# A nanobody against a Streptomyces TusA-related sulfurtransferase

Our target was a TusA-related sulfurtransferase from Streptomyces, possibly just one domain of it. The site spanned several strands, the adjoining loops and part of a helical surface, mixing hydrophobic and charged side chains.

The target sequence: MSAEPHADRAVHALIDAGGEPWSRVRPLLERRCQELPAASLIELHSSDPQVCEAVPGWCAGRGGVVTAHEERDGAALFWIRTPSARSEES

The starting nanobody, 125 residues long: EVQLVESGGGLVEAGGSLRLSCVASGLTFSKYSMAWFRQVPGQEREFVSHISISGIFAYYADSVKGRFTISRDNAKNAMYLQMNELKPDDTAVYYCAAAESLTDYPYGPGGPYFWGQGTQVTVSS

The predicted pose of the binder on its target:
């Protein structure tokens, strides 16, 4: 029996969403936030305006944090820090 | 039929440089993100670099950051990897890969990839 080697290590994951709509991007982003260790970094690339508009609000509701945001040539890059496994408000 | 064809591999002394190319056919190149992976026999395929659909954003494995530069030219259906300051540890077969939009790296199994046949890079000490 051995401890999981990756259980407590923050990781860097990339989601290249291209021009996909928020309805397709949101489920993947949700899954990655639940799967990844706390304080991991998700680098999200998107050229869809609806995704770019939705991400900050979605992060706030999930307890994640947009740590950086860049836009170039109609595409956006978000860096999102994942929360702990639970995002509950009292 | 989708084909990705790598070229530019070879034998090079440590500290040297190589430029790999990947030319794609049978797909709409501008709709795919592109990546390089490498594999040493007996080991799992290792992520090297990724470039976004637009070519604006690039991501690198820590082991190659600062030494390798990925680029793409959508007009030529081509992707490139400039490899500088090569080390013996960079010796591997390098694979070009294309992924549908909405993919994740380096930790997802990812969506479907199309793969090239690979090109050998050998770095002598």
């Amino acid at each position: 029996m051995s401890a999981e080697p990756h259980a407590d290590r923050a990781v860097h994951a990339l989601i290249d969403a291209g021009g996909e709509p928020w309805s397709r991007v949101r489920p993947l982003l949700e899954r990655r936030c639940q799967e990844l260790p706390a304080a991991s970094l998700i680098e999200l690339h998107s050229s869809d305006p609806q995704v770019c508009e939705a991400v900050p609000g979605w992060c706030a509701g999930r307890g994640g944090v947009v740590t950086a945001h860049e836009e170039r040539d109609g595409a956006a890059l978000f860096w999102i820090r994942t929360p702990s496994a639970r995002s509950e408000e009292s | 039929e989708v084909q990705l064809v790598e070229s530019g591999g070879g034998l090079v002394e440590a500290g040297g440089s190589l430029r790999l190319s990947c030319v794609a056919s049978g797909l709409t190149f501008s709709k795919y993100s592109m990546a390089w992976f490498r594999q040493v026999p007996g080991q799992e395929r290792e992520f090297v670099s990724h470039i976004s659909i637009s070519g604006i954003f690039a991501y690198y494995a820590d082991s190659v950051k600062g030494r390798f530069t990925i680029s793409r030219d959508n007009a030529k259906n081509a992707m490139y990897l400039q490899m500088n300051e090569l080390k013996p540890d960079d010796t591997a077969v390098y694979y070009c890969a294309a992924a549908e939009s909405l993919t994740d790296y380096p930790y997802g199994p990812g969506g479907p990839y199309f793969w090239g046949q690979g090109t050998q890079v050998t770095v002598s000490s």

Every structure and binding effect here was a computational prediction, not a measurement. Numbering runs sequentially along each chain, not by an antibody scheme. At each step, a script made substitutions in the best design so far, which we'll call the baseline.

## The CDR2 and CDR3 loops

We began with p.Tyr105Arg and p.Gly108Leu in CDR3. The starting nanobody had no reliable pose, so neither old residue had known contacts. Bearing these substitutions, the binder was predicted to bind with roughly unchanged strength, and the baseline stayed. Arg105 formed a salt bridge with target Glu35 but sat near target Arg32, so attraction and repulsion may have cancelled. Leu108 found no lasting partner.

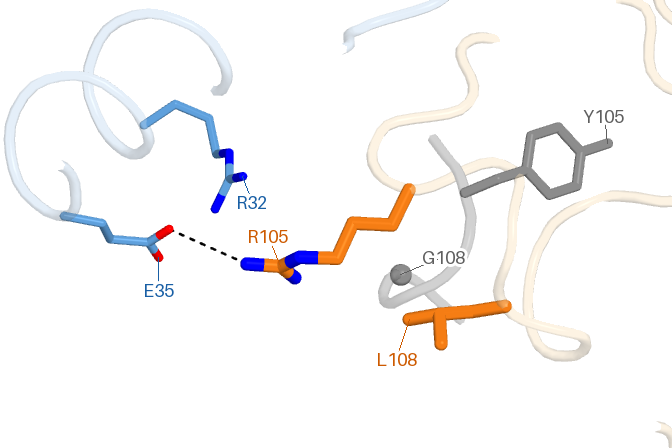
The p.Tyr105Arg and p.Gly108Leu sites with target Arg32 and Glu35, the old binder laid onto the new pose (old side chains gray, new ones orange, target residues blue). Dashes in these pictures mark polar contacts in a single prediction; the discussion ignores those that don't recur across predictions.

Next came p.Phe57Thr in CDR2 and p.Leu102Asn in CDR3, trading two hydrophobic side chains, their contacts still unknown, for polar ones. This variant was expected to associate less readily than the baseline. It too lacked a dependable pose, leaving no contacts to explain why.

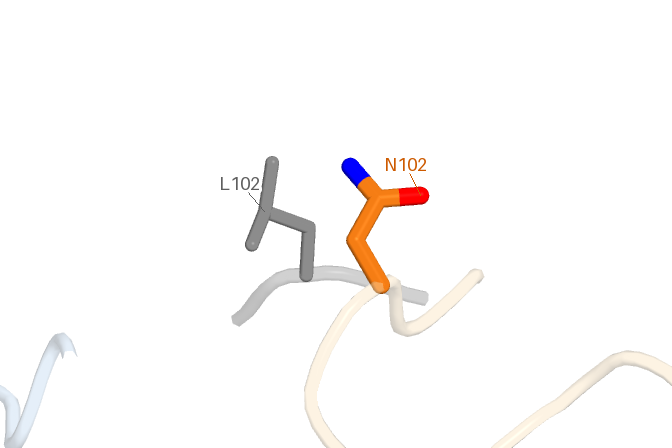
A close-up of p.Leu102Asn, with the old binder laid onto the new pose.

What about p.His50Val with p.Ile56Arg, at two CDR2 positions without established partners? Should both be made, the prediction ran, recognition of the target would deteriorate. The pose remained uncertain, and we couldn't separate the loss of the histidine from the added charge.

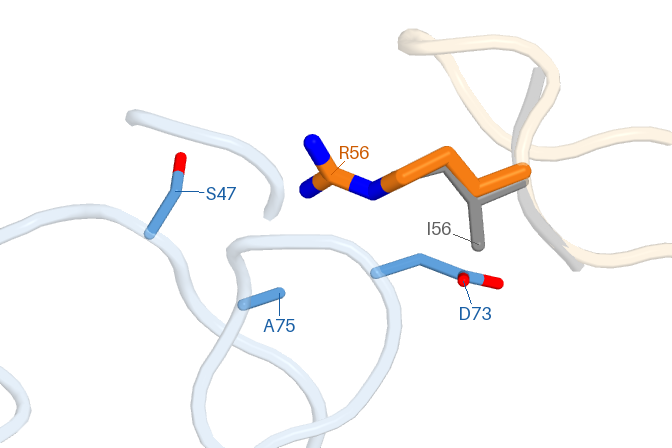
The p.Ile56Arg site with target Ser47, Asp73 and Ala75, the old binder laid onto the new pose.

Then p.Ile56Phe alone put an aromatic ring at that same unplaced position. As a variant of the baseline, it was predicted to be about equally effective and wasn't kept. Extra bulk did not settle the pose.

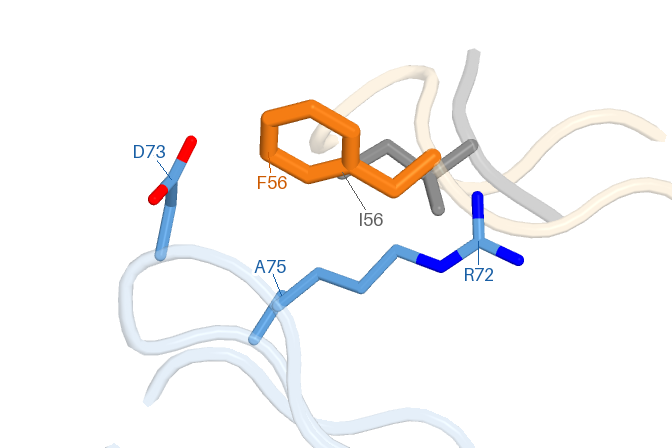
The p.Ile56Phe site with target Arg72, Asp73 and Ala75.

The following step paired p.Ile56Val with p.Tyr105Leu, shrinking two residues that had no defined contacts. The model said this strengthened the interface, and it became the baseline. Now we had a pose. Val56 lay against target Arg72 and Ala75, with a backbone hydrogen bond to Arg72, while Leu105 touched target Leu14 and bonded to it backbone to backbone. Smaller side chains may have let both loops approach the strands, though neither substitution was tested alone.

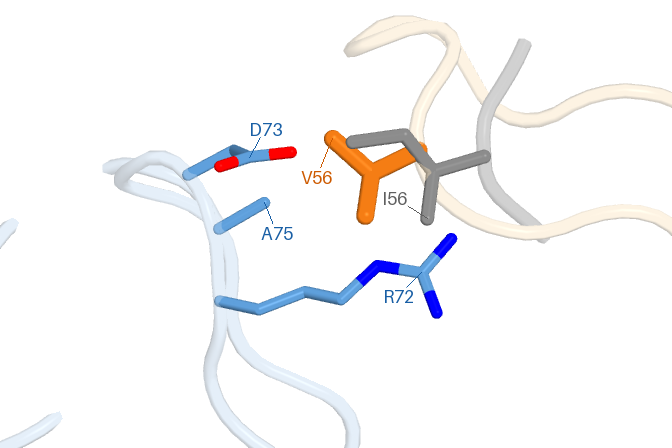
The p.Ile56Val site with target Arg72, Asp73 and Ala75.

## Around the target's Leu14, Glu20 and His45

We turned to p.Ser52Lys and p.Tyr59Phe. Binder Ser52 rested on target His45, and Tyr59 touched and hydrogen-bonded to target Glu43 and His45. Together, these CDR2 substitutions were predicted to disfavor binding. The pose became unreliable again. A long, charged lysine may not have fitted where serine had, although the missing tyrosine hydroxyl could also have contributed.

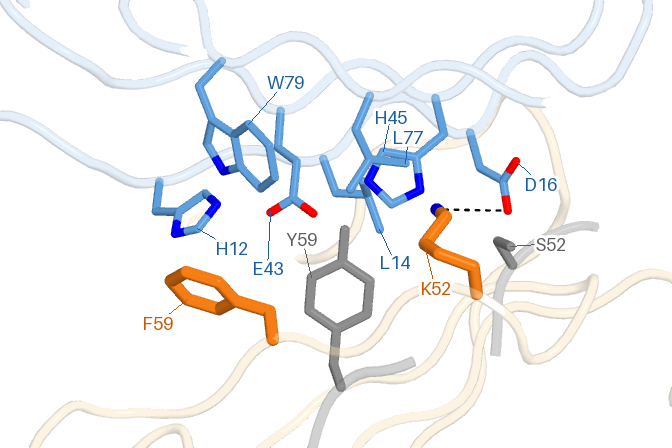
The p.Tyr59Phe and p.Ser52Lys sites with target residues including Leu14, Asp16, Glu43 and His45.

In CDR3, p.Ser101Pro replaced a serine that touched target Glu20 and hydrogen-bonded to it. Bearing this substitution, the binder was predicted to bind more strongly, and we carried it forward. Pro101 still leaned on Glu20, without the hydrogen bond. Proline restricts the backbone, so it may have held the loop in a useful shape, a benefit worth more than that bond.

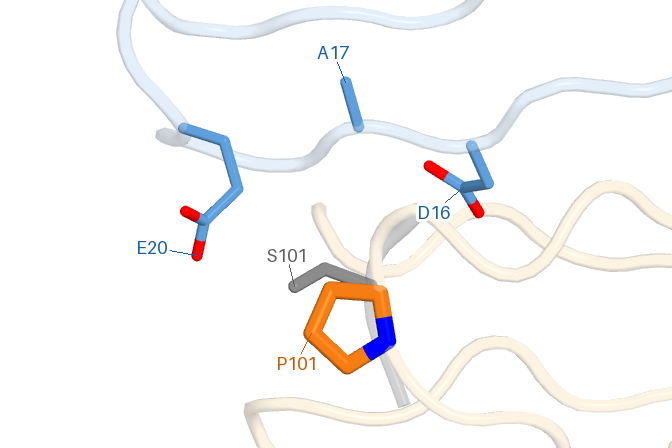
The p.Ser101Pro site with target Asp16, Ala17 and Glu20.

Then came p.Tyr59Ile with p.Pro106Leu. In this baseline, Tyr59 lay against target His12, and Pro106 only grazed target His12 and Leu14. The variant was expected to associate far more readily, and it became the baseline. Ile59 packed against target Leu14, Glu43 and His45, and Leu106 against His12 and Leu14.

Their neighbors shifted too. Binder Leu105 let go of Leu14, while Asp104 gained a hydrogen bond to that residue's backbone and contact with target Ala13, and Phe57 reached His45. Enclosing Leu14 between two aliphatic side chains plausibly drove the gain, but we couldn't divide the credit.

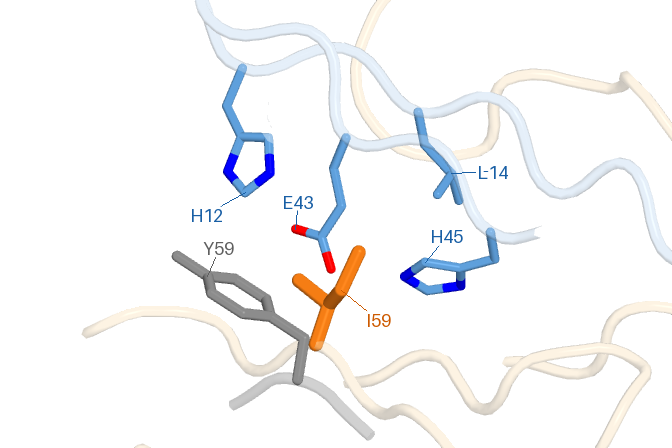
The p.Tyr59Ile site with target His12, Leu14, Glu43 and His45.

## The strand at His12 and the turn at Arg72

The next step combined p.Val56Glu and p.Leu106Gln. Val56 had been sitting on target Arg72 and Ala75, and Leu106 on target His12 and Leu14. Should both be made, recognition was predicted to deteriorate sharply. Glu56 kept the valine's contacts but brought a negative charge near target Asp73. Gln106 merely brushed target Arg32, and although binder Leu105 returned to Leu14, Asp104 lost its hold on Ala13 and Leu14. Repulsion and lost hydrophobic packing were both plausible causes.

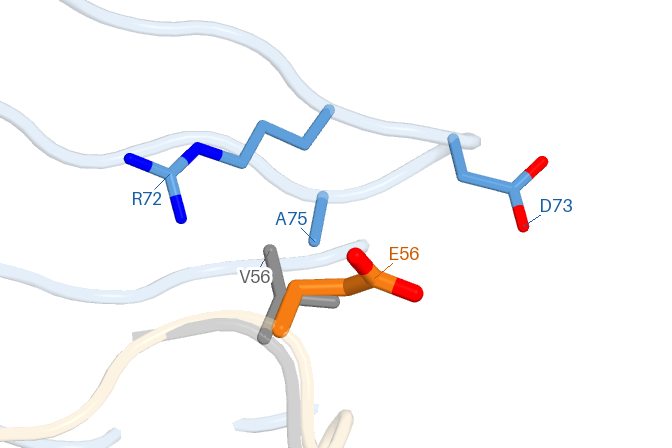
The p.Val56Glu site with target Arg72, Asp73 and Ala75.

Now consider p.Tyr107Arg. The tyrosine covered target Val11, Ala13 and Leu36 and made a backbone hydrogen bond with target Arg32. As a variant of the baseline, this was predicted to be about as effective a binder, so the tyrosine stayed. Yet Arg107 made no persistent contact. The contacts didn't explain this tolerance, which suggested that the tyrosine's packing was dispensable.

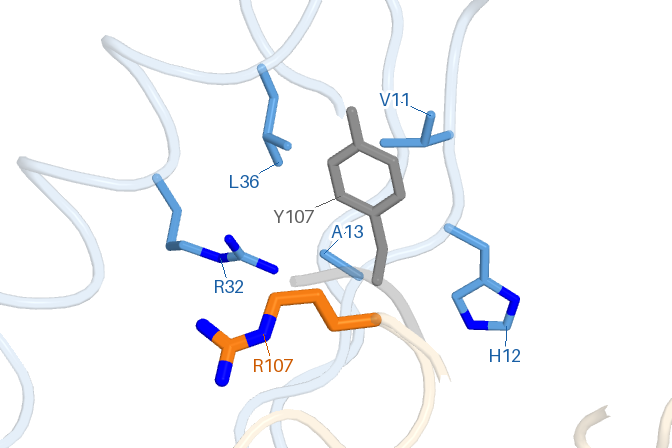
The p.Tyr107Arg site with target Val11, His12, Ala13, Arg32 and Leu36.

With p.Val56Leu and p.Leu106Ser, we revisited the valine on target Arg72 and Ala75 and the leucine on target His12 and Leu14. The model said the pair greatly weakened the interface. Leu56 held Arg72 but lost Ala75, and Ser106 scarcely reached His12. Binder His50 lost its hydrogen bond to target Asp16, and Asp104 lost both its bond to Leu14 and its contact with Ala13.

Binder Leu102 picked up target Val25 and Leu105 regained Leu14, evidently without compensating. Both polar replacements at 106 had coincided with Asp104 slipping, hinting that Leu106 helped seat the loop, though position 56 changed each time too.

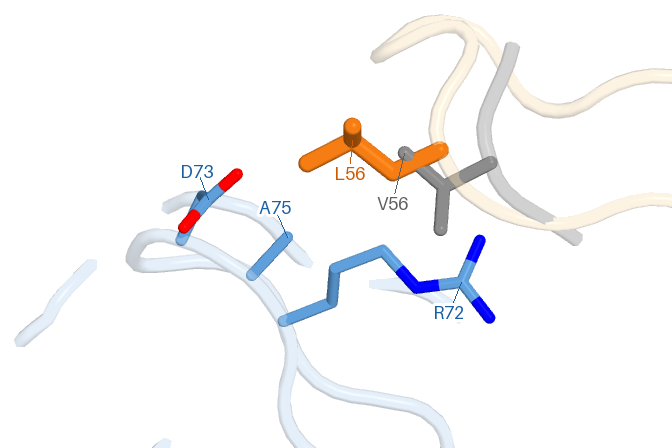
The p.Val56Leu site with target Arg72, Asp73 and Ala75.

Then p.Tyr107Glu put an acid in place of the ring over target Val11, Ala13 and Leu36. This CDR3 substitution was predicted to disfavor binding. Glu107 made only glancing contact with target Arg32. Since arginine had given up the same packing without evident cost, the negative charge was the likelier problem, perhaps because target Glu35 was nearby.

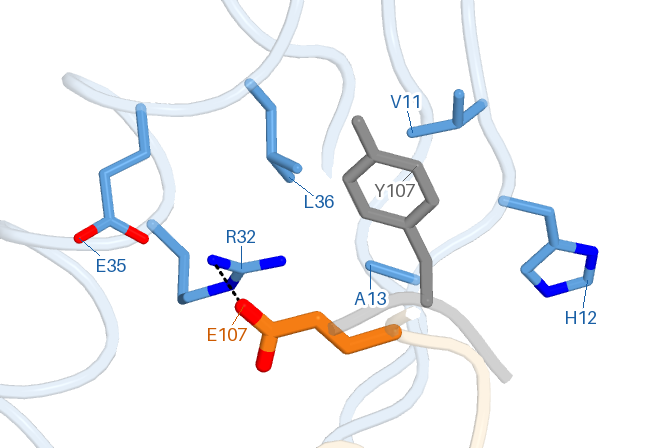
The p.Tyr107Glu site with target residues including Val11, Ala13, Arg32, Glu35 and Leu36.

Next, p.Phe57Tyr came with p.Tyr107Ile. Phe57 nestled among target His45, Glu70, Arg72, Ala75, Ala76 and Leu77, while Tyr107 lay on its Val11, Ala13 and Leu36 patch. Bearing both substitutions, the binder was predicted to bind far less strongly. Tyr57 kept most of the packing and added hydrogen bonds to the backbones of Glu70 and Ala75. Ile107 moved onto target His12 and Leu14, pairing with the His12 backbone, and binder Asp104 lost Leu14. New hydrogen bonds didn't guarantee a gain. CDR3 may have been pulled out of place, or the hydroxyl may have suited its pocket poorly.

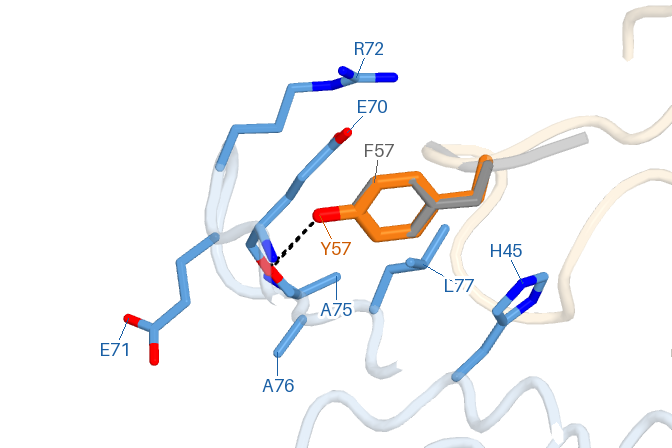
The p.Phe57Tyr site with target residues including His45, Glu70, Arg72, Ala75 and Leu77.

## Along the target's Ala13 to Gly18

With p.Asp104Pro, we changed a residue that touched target Ala13 and Leu14, hydrogen-bonded to the Leu14 backbone and formed a salt bridge with target Arg32. This variant was expected to associate far less readily than the baseline. Pro104 had no stable contact, binder Leu106 lost target His12, and Tyr107 lost target Val11 and Ala13. Proline has neither a charge nor a backbone NH, and it probably distorted the loop as well as removing an anchor.

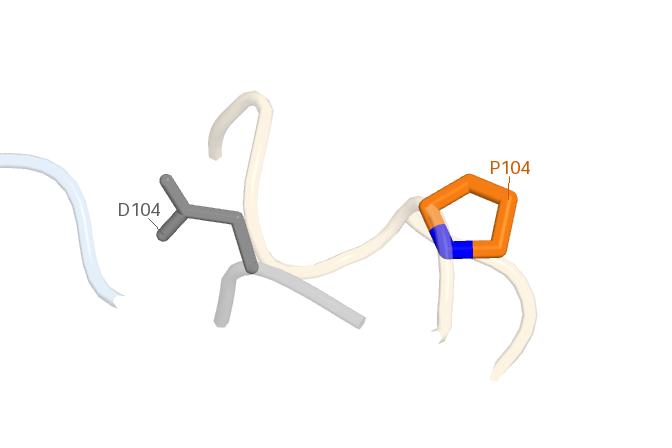
A close-up of p.Asp104Pro, with the old binder laid onto the new pose.

Then came p.Ser33Ala in CDR1 and p.Ser52Gly in CDR2. Ser33 touched and hydrogen-bonded to target Asp16, and Ser52 rested on target His45. Should both serines go, recognition was predicted to deteriorate markedly. Ala33 still touched Asp16 but couldn't bond to it, and Gly52 left His45, only skimming Asp16. Binder Leu105 also replaced Asp104 against target Leu14. Depriving the Asp16 carboxylate of a partner may have been costly, as may loosening CDR2 with glycine.

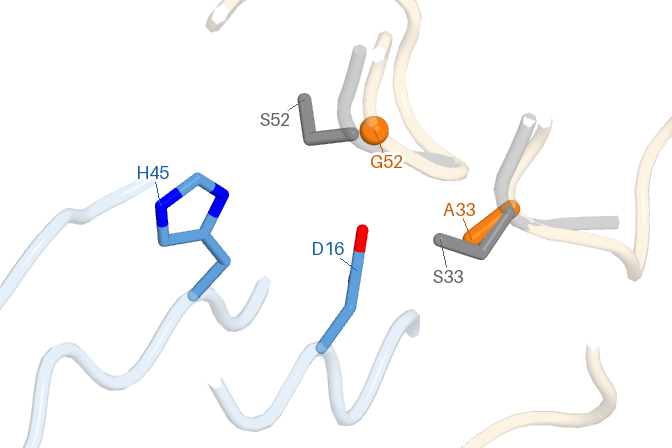
The p.Ser33Ala and p.Ser52Gly sites with target Asp16 and His45.

What about p.Leu106Ile, swapping the leucine on target His12 and Leu14 for its isomer? As a variant of the baseline, it was predicted to be a weaker binder. Ile106 kept Leu14 but lost His12. Isoleucine branches closer to the backbone, so shape apparently mattered here as well as hydrophobicity.

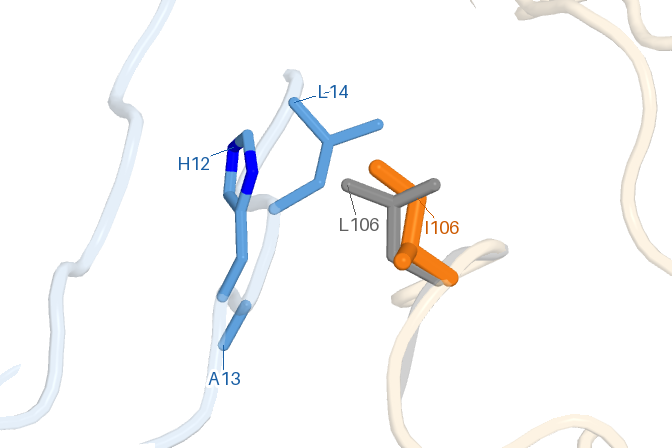
The p.Leu106Ile site with target His12, Ala13 and Leu14.

In CDR2, p.Ile53Trp enlarged a residue that lay against target Asp16 and Gly18, with a backbone hydrogen bond to Asp16. The model said it severely weakened the interface. No trustworthy pose remained. The indole was probably too large for such a close approach to the target's loop.

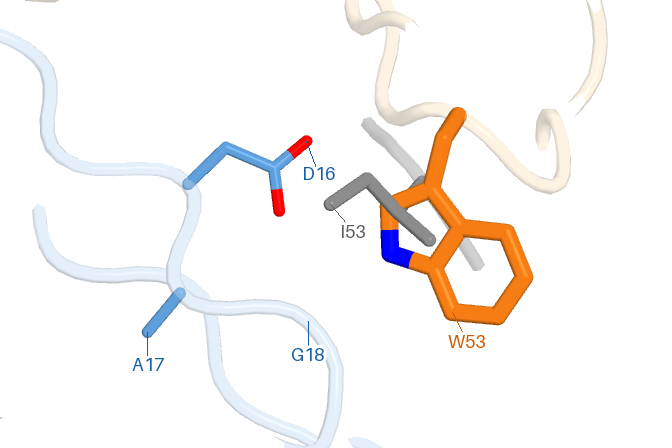
The p.Ile53Trp site with target Asp16, Ala17 and Gly18.

## The interface as a whole

The best design carried p.Ile56Val, p.Tyr59Ile, p.Ser101Pro, p.Tyr105Leu and p.Pro106Leu. It was predicted to bind far better than the start, with a confidently modelled interface.

Its sequence: EVQLVESGGGLVEAGGSLRLSCVASGLTFSKYSMAWFRQVPGQEREFVSHISISGVFAIYADSVKGRFTISRDNAKNAMYLQMNELKPDDTAVYYCAAAEPLTDLLYGPGGPYFWGQGTQVTVSS

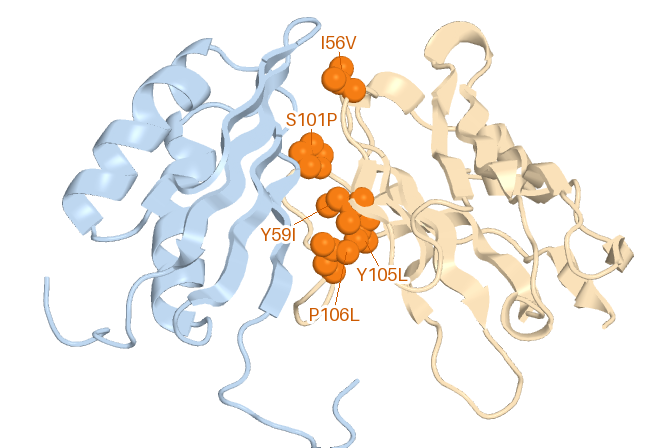
The whole final complex, with the target pale blue, the binder pale orange and side chains differing from the start as orange spheres.

So what did this target want? The predictions favored aliphatic side chains around its Leu14, with Ile59 on one side and leucine, rather than isoleucine, at 106. In the binder's CDR3, they favored proline at 101 and aspartate at 104, which linked the target's strand to its Arg32. Leu102 bonded to the backbone of target Asp16 and packed against Ala17, Glu20, Arg24 and Leu28, though it was never changed alone.

The favored design surrounded target Asp16 with hydrogen bonds from Ser33, His50 and the backbone at Ile53. It kept a small serine at 52, a compact valine at 56 and phenylalanine at 57 between target His45 and Leu77, choices supported mainly by paired substitutions. Position 107 tolerated either tyrosine or arginine.

The predictions argued against tryptophan at 53, proline at 104 and glutamate at 107. Less certainly, they discouraged polar residues at 106, charge at 56, and either lysine or glycine at 52. Above all, they seemed to favor keeping CDR3 seated along the target's strand from His12 to Asp16.